# Reading a minibinder's interface with a Runella endonuclease domain

The starting design is a 63-residue, three-helix minibinder against a PD(D/E)XK endonuclease domain-containing protein from Runella.

Target: MMAEFLMKGWNVAIPEVDIGDDIFVVKDEEGTLRKVQVKTSRGKATKKGYTAQFSASEFNLANIGPVVGHYVFIVRLDDDTWSKPVIIRQDVLNQMYEDGEVGSLAGKTIVFSFKYTQNGDKVICLKKDLSAFINDYVDFPQLVH

Starting design: SNPSFTPEEVASILIGLTMVLEDLRRKGKEKRVEEIIEALEEAENSLEFMALARRFIEEVRAQ

The two are predicted to dock like this:
Amino acid sequence: MMAEFLMKGWNVAIPEVDIGDDIFVVKDEEGTLRKVQVKTSRGKATKKGYTAQFSASEFNLANIGPVVGHYVFIVRLDDDTWSKPVIIRQDVLNQMYEDGEVGSLAGKTIVFSFKYTQNGDKVICLKKDLSAFINDYVDFPQLVH
Amino acid sequence: SNPSFTPEEVASILIGLTMVLEDLRRKGKEKRVEEIIEALEEAENSLEFMALARRFIEEVRAQ
Repeated sequence: MMAEFLMKGWNVAIPEVDIGDDIFVVKDEEGTLRKVQVKTSRGKATKKGYTAQFSASEFNLANIGPVVGHYVFIVRLDDDTWSKPVIIRQDVLNQMYEDGEVGSLAGKTIVFSFKYTQNGDKVICLKKDLSAFINDYVDFPQLVH
Repeated sequence: SNPSFTPEEVASILIGLTMVLEDLRRKGKEKRVEEIIEALEEAENSLEFMALARRFIEEVRAQ
């Protein structure tokens, strides 16, 4: 069952069924609702760096709607060590998926397999270099009183 | 006007909260996770939520 945080004028949801998947709804400075989905995965060490797999609903990814969405991907490397976040707008991620550049469909779920360099400064998914999305806060929502 | 939480601050808080809650669950500290979630659910607005979340992130990371 998905846990939801309800803020005044906002909906925040944390999916308890998928460990580490949190869904937040944030109202930005212009009053536009923004959906933020934080995906976590346990990294697997390789000779060249690390890999991690993330899942997303195909239906939800394609549902651009009026709510501006972001996906945030973070990898747990050790008990106390996490990767830098990869931050991608939902419409951008969906377009890359529809173009065949990222992700593989398994039933109703898209699996994204990320390959990081050892220092975490470069990340590739399938055919696409996603390194420009590392720490990409530019279009992330902000709050104004 | 100047924002109360910039884009980087909002992202850091949401990401940090996710990390902290996952770390607590992995260490078997479910009671602490439940306490944090209950406190966040009592926030009356997004500014209160973000301020509380930031405080919890700092408290857990300081331990």

The binder's first helix lies across the target's strands, reaching Phe24, Val36, Ile74 and Trp82. Its N-terminal loop and third helix meet target Leu143. All structures and outcomes here are computed, not measured.

## Ser46→Phe

Ser46, in helix 3, rests against target Trp10 and Leu143. What does a large ring do here?

Prediction: The variant underperforms the starting design in silico. Phenylalanine reaches the same residues, apparently adding bulk without finding new partners.

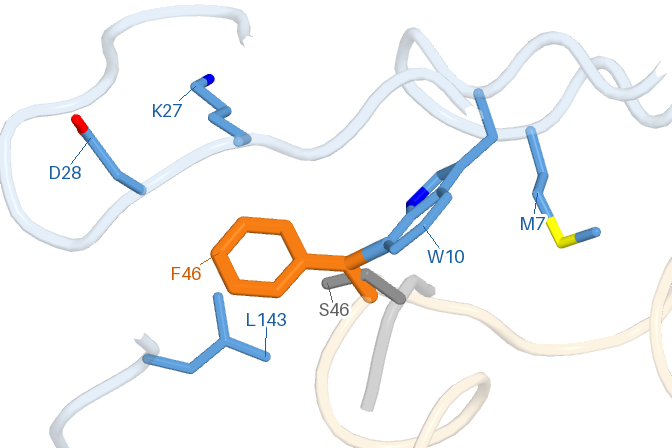
Ser46→Phe near target Trp10 and Leu143, with the old side chain gray, the new one orange and target residues blue. In every panel, a dashed line is a polar contact in that particular model; only those that persist from model to model count as bonds in the text.

## Pro7→Arg

Pro7, early in helix 1, touches target Phe140 and Gln142. How does arginine compare?

Prediction: Computed binding goes up, making this the working design. Arginine keeps both contacts, reaches target Tyr137, and hydrogen-bonds to Gln142 and the backbone of Val138 and Phe140. Those bonds, which proline cannot donate, probably explain the gain.

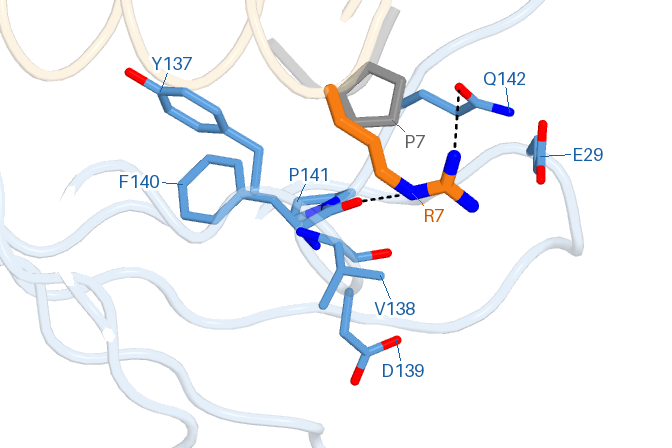
Pro7→Arg beside target residues Tyr137 through Gln142.

## Ala11→Tyr + Arg26→Asp

Ala11 touches target Phe140, while Arg26 lies between like-charged Arg76 and oppositely charged Asp79 on the target. What follows from enlarging one and reversing the other's charge?

Prediction: The variant comes out far behind. Tyr11 adds contacts with target Pro85, Ile87 and Asn135, and Asp26 forms salt bridges with Arg42 and Arg76. However, binder Ile15 loses target Ile74. Tyrosine may wedge the helix away, though neither mutation is isolated.

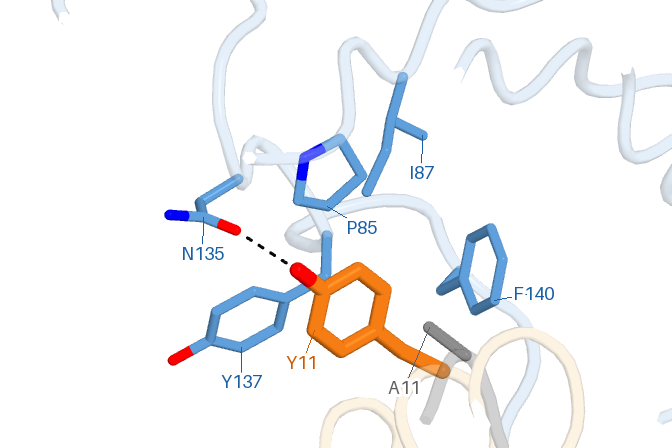
Ala11→Tyr among target Pro85, Ile87, Asn135, Tyr137 and Phe140.

## Leu21→Thr + Glu22→Ser

Leu21 has no steady target partner. Glu22 hydrogen-bonds to target Thr40, pairs with Arg76 and leans on Trp82. What happens when both shrink?

Prediction: This pair outperforms the working design in silico and replaces it. Thr21 grazes target Asp22, Ser22 retains only Trp82, and binder Arg26 gains a salt bridge with target Asp80. The helix may settle more comfortably, but the credit cannot be divided.

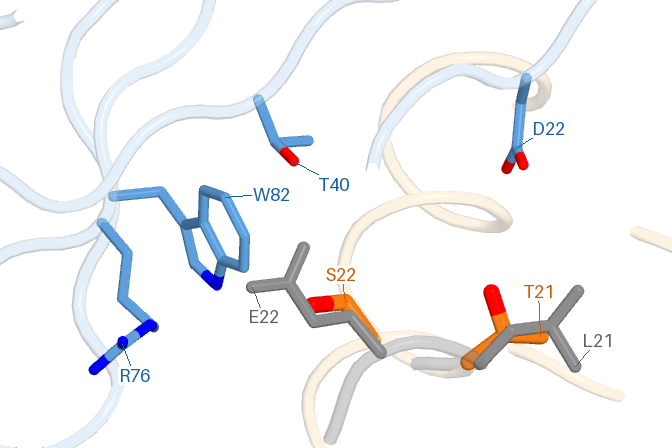
Leu21→Thr + Glu22→Ser near target Asp22, Thr40, Arg76 and Trp82.

## Ala11→Gly + Ser46→Asp + Leu47→Ile

Ala11 contacts target Phe140, and Ser46 and Leu47 both meet target Leu143. How do these three mutations fare together?

Prediction: The variant is more likely to bind, by the model, and all three carry forward. Asp46 and Ile47 keep Leu143. Gly11 only brushes the target, while binder Ile15 gains target Tyr137. Removing a methyl group may allow a closer approach, although glycine is not tested alone.

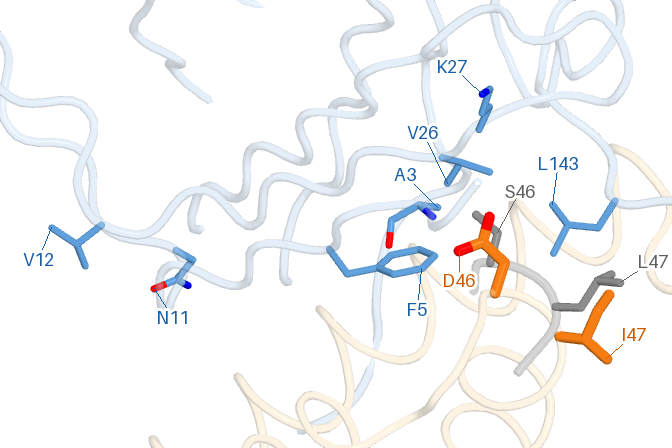
Ser46→Asp + Leu47→Ile near target Val12, Val26, Lys27 and Leu143.

## Asn2→His

Asn2, in the N-terminal loop, makes no lasting target contact. Does histidine change anything?

Prediction: Computed binding stays about level, and the working design stands. Histidine finds no partner either.

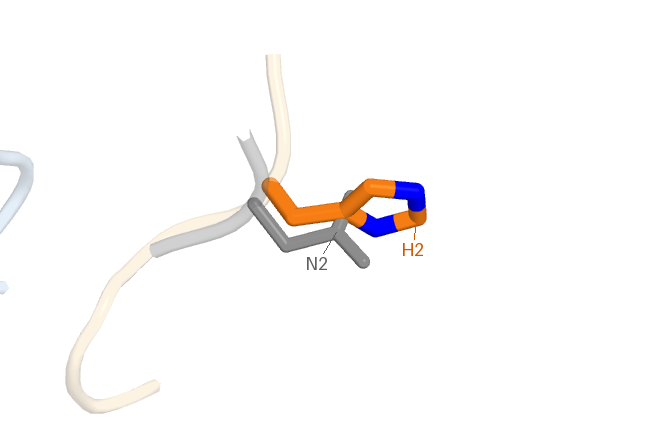
Asn2→His, with no target residue close enough to draw.

## Arg26→Tyr

Arg26 lies against target Arg76, hydrogen-bonds to Asp79's backbone and pairs with Asp80. What does an uncharged ring do instead?

Prediction: Computed binding falls sharply. Tyrosine holds no steady contact, the pose shifts, and binder Leu14 loses target Val36. Arginine's grip on the acidic loop seems to anchor this end of the helix, which also fits the earlier result with aspartate.

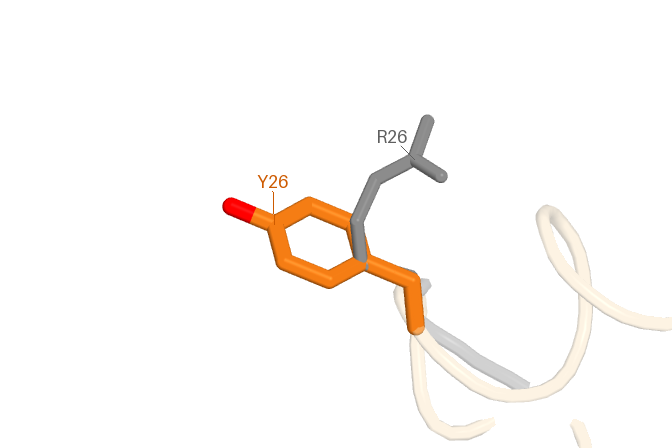
Arg26→Tyr, with the old binder laid onto the new pose and no target residue near enough to draw.

## Ser1→Ala

Ser1 has no steady contact with the target. Does its hydroxyl matter?

Prediction: The two designs come out about even, so serine stays. Alanine is equally unengaged.

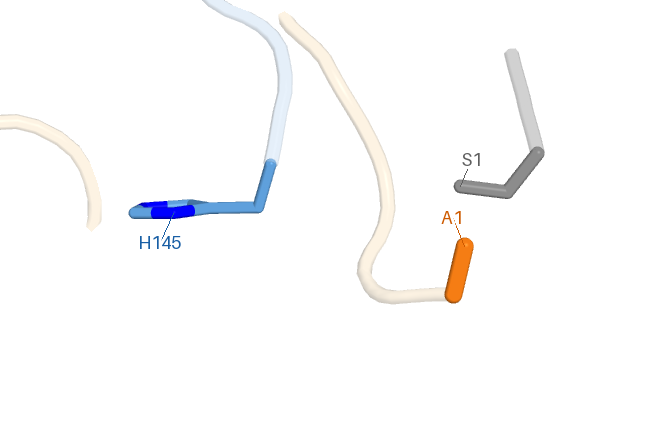
Ser1→Ala near target His145, with the old binder laid onto the new pose.

## Leu14→Val + Leu17→Val

Leu14 sits on target Phe24 and Val36, and Leu17 on Met7 and Phe24. How do shorter hydrophobic side chains compare?

Prediction: The variant is much less likely to bind, by the model. Both valines keep Phe24, but Val14 loses Val36 and Val17 trades Met7 for Pro15. The pose moves, breaking binder Thr18's hydrogen bond to target Asp22. Valine's shorter reach and weaker helix preference may both contribute.

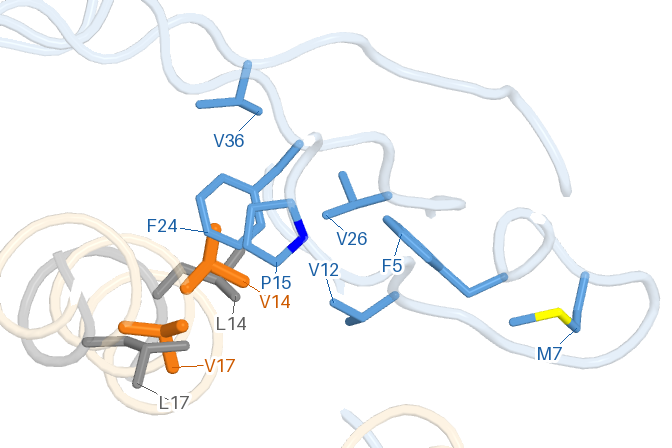
Leu14→Val + Leu17→Val near target Met7, Pro15, Phe24 and Val36.

## Arg7→Tyr + Leu14→Phe

Arg7 hydrogen-bonds to target Phe140's backbone and touches Gln142, while Leu14 covers Phe24 and Val36. What do two aromatic rings bring?

Prediction: The pair underperforms badly in silico. Tyr7 spreads along the target's loop without the hydrogen bond, Phe14 adds target Val12, Val26 and Phe140, and the binder shifts. The lost bond or crowding could be responsible; broader contact need not mean better fit.

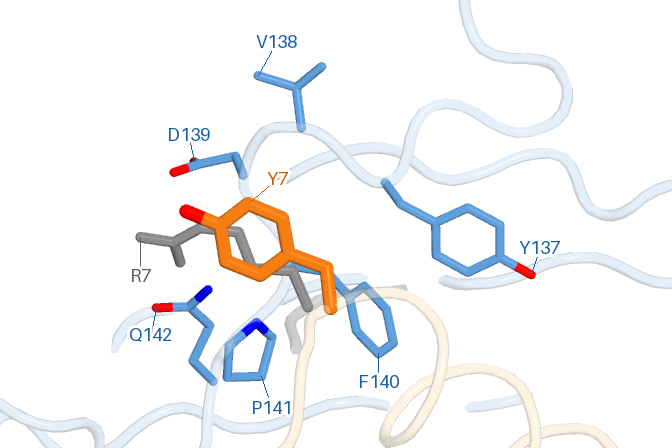
Arg7→Tyr beside target residues Tyr137 through Gln142.

## Thr18→Lys + Arg26→Tyr

Thr18 hydrogen-bonds to target Asp22 and touches Val38, and Arg26 holds Asp79 and Asp80. What happens when both are replaced?

Prediction: Computed binding drops steeply, and the model cannot place the binder reliably. Arg26→Tyr is already very costly alone, so lysine's share is unknown.

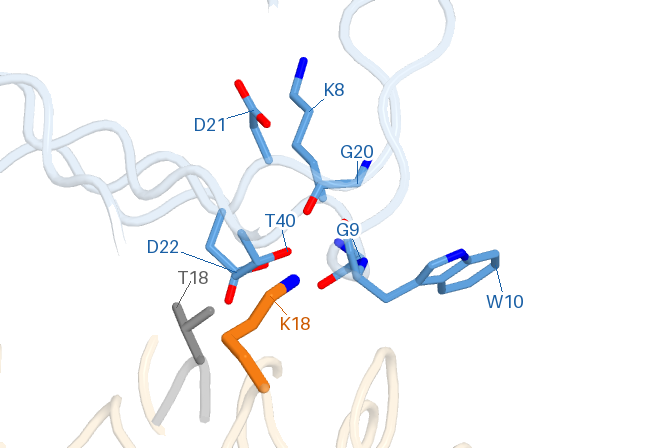
Thr18→Lys near target Asp21, Asp22 and Thr40, with the variant laid onto the earlier pose.

## Glu44→Tyr

Glu44 sits in a loop without a steady target partner. What effect does tyrosine have?

Prediction: The variant lands far behind the working design. Tyrosine also makes no steady contact, while binder Asp23 loses its packing against target Trp82. The contacts do not explain so large a drop.

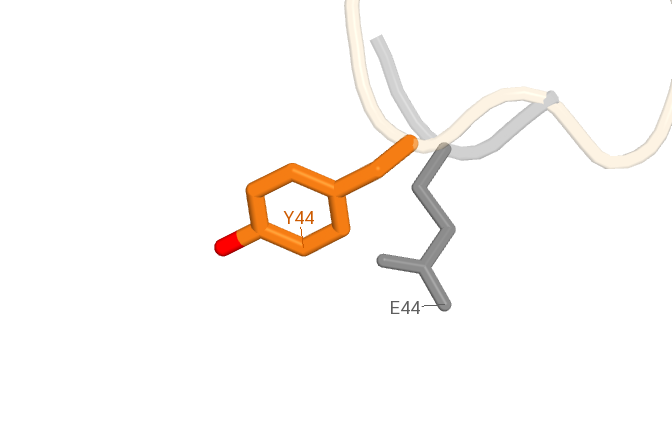
Glu44→Tyr, with no target residue close enough to draw.

## Val10→Ile + Asp23→Met

Val10 touches target Pro141. Asp23 lies against target Asp80, despite their like charges, and hydrogen-bonds to Trp82. How does a more hydrophobic pair fare?

Prediction: The model rates binding far less likely. The pose shifts, Ile10 meets target Trp10, Gln142 and Leu143, and Met23 only skims Asp80. Binder Arg26 loses its salt bridge. Disrupting this polar network may outweigh any relief of repulsion, though isoleucine could share the blame.

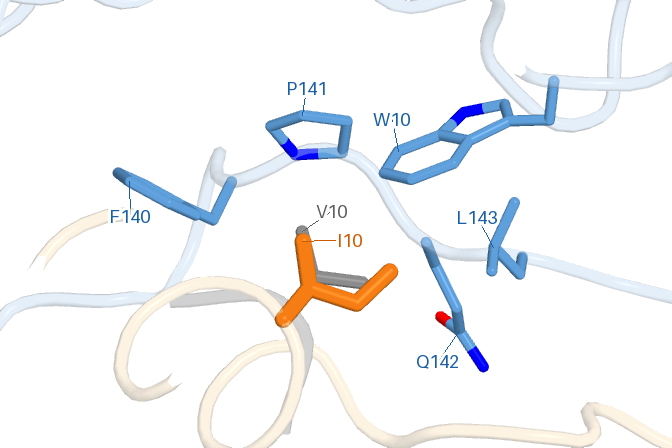
Val10→Ile among target Trp10, Pro141, Gln142 and Leu143.

## Ile15→Gln + Asp23→Glu + Arg25→Glu

Ile15 nestles among target Val72, Ile74, Pro85 and Tyr137. Asp23 engages Asp80 and Trp82, while Arg25 has no steady partner. What results from changing all three?

Prediction: The variant falls far behind, with no dependable pose. Burying a polar amide in a hydrophobic patch is a plausible cause, but the mutations come together.

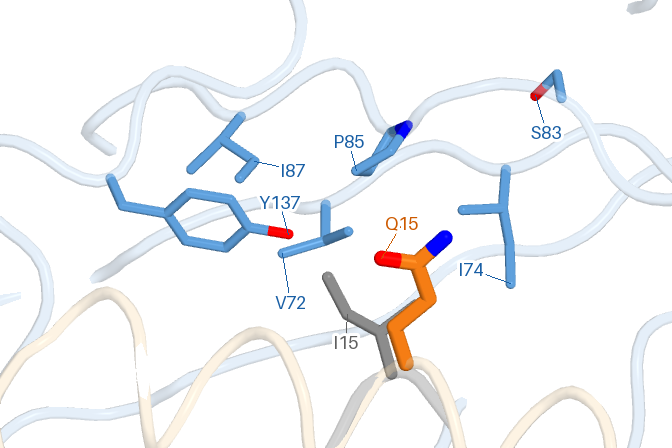
Ile15→Gln near target Val72, Ile74, Pro85 and Tyr137, with the variant laid onto the earlier pose.

## Met19→Gln

Met19 contacts target Ile74 and Trp82. How does a polar side chain of similar length do?

Prediction: Computed binding hardly moves, and methionine stays. Glutamine keeps Trp82 but loses Ile74, suggesting that the latter contact is dispensable here.

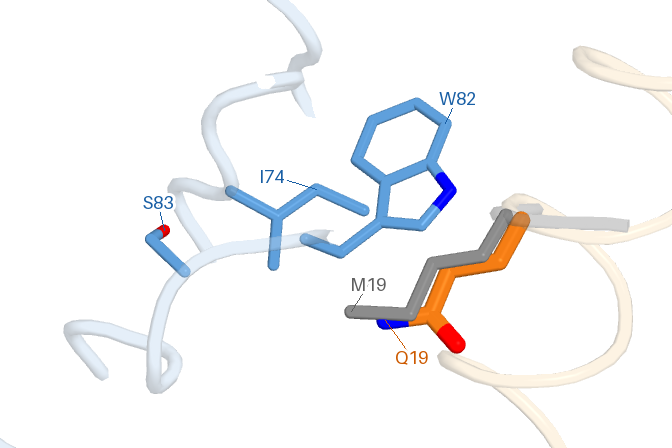
Met19→Gln beside target Ile74, Ser83 and Trp82.

## Arg25→Glu

Arg25 makes no lasting target contact. What does reversing its charge do on its own?

Prediction: The variant roughly ties in silico and is not adopted. Glutamate touches target Met1 and hydrogen-bonds to its backbone without evident benefit. This points to position 15 or 23 in the preceding variant's decline.

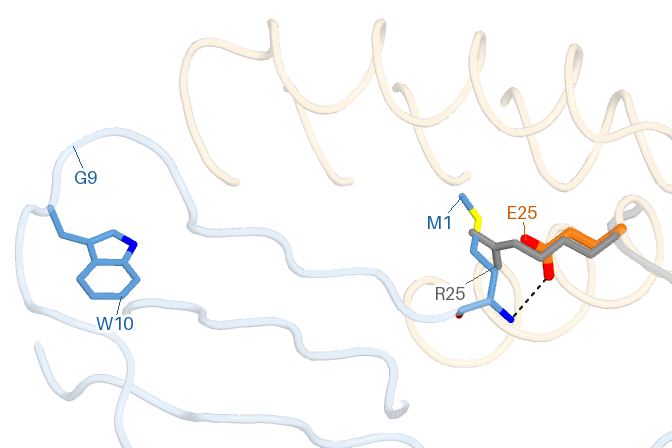
Arg25→Glu near target Met1, Gly9 and Trp10.

## What the predictions favor

The best design carries Pro7→Arg + Ala11→Gly + Leu21→Thr + Glu22→Ser + Ser46→Asp + Leu47→Ile. It comes out far ahead of the start in the prediction, with a confidently modelled interface.

Final design: SNPSFTREEVGSILIGLTMVTSDLRRKGKEKRVEEIIEALEEAENDIEFMALARRFIEEVRAQ

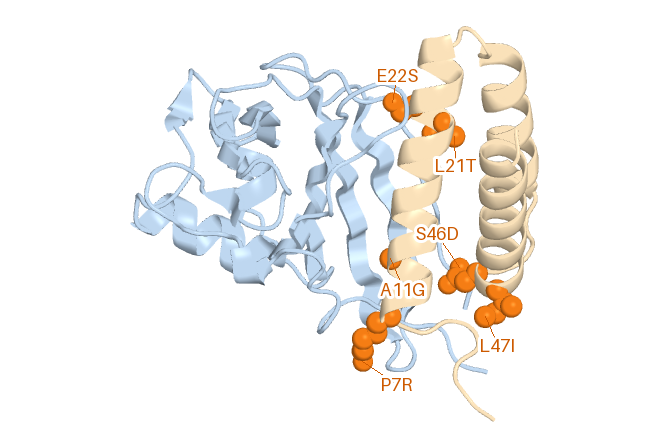
The final complex, with the target pale blue, the binder pale orange and changed side chains as orange spheres.

The predictions favor a helix with a hydrophobic middle and an arginine at each end. Binder Arg7 bonds to the backbone of target Phe140, and Arg26 holds target Asp79 and Asp80. Between them, medium-sized aliphatic residues at binder positions 14, 15 and 17 cover target Phe24, Val36, Val72 and Ile74. Binder Thr18 and Asp23 supply hydrogen bonds to target Asp22 and Trp82, while binder Phe5, Ile47 and Met50 surround target Leu143.

Small residues appear to suit binder positions 11 and 22, on evidence from combined mutations, and positions 1, 2, 19 and 25 tolerate the substitutions tried. The model argues against aromatic rings at 26, 44 and 46 and, less certainly, against rings at 7, 11 and 14, shortening the central leucines, making position 15 polar or replacing Asp23.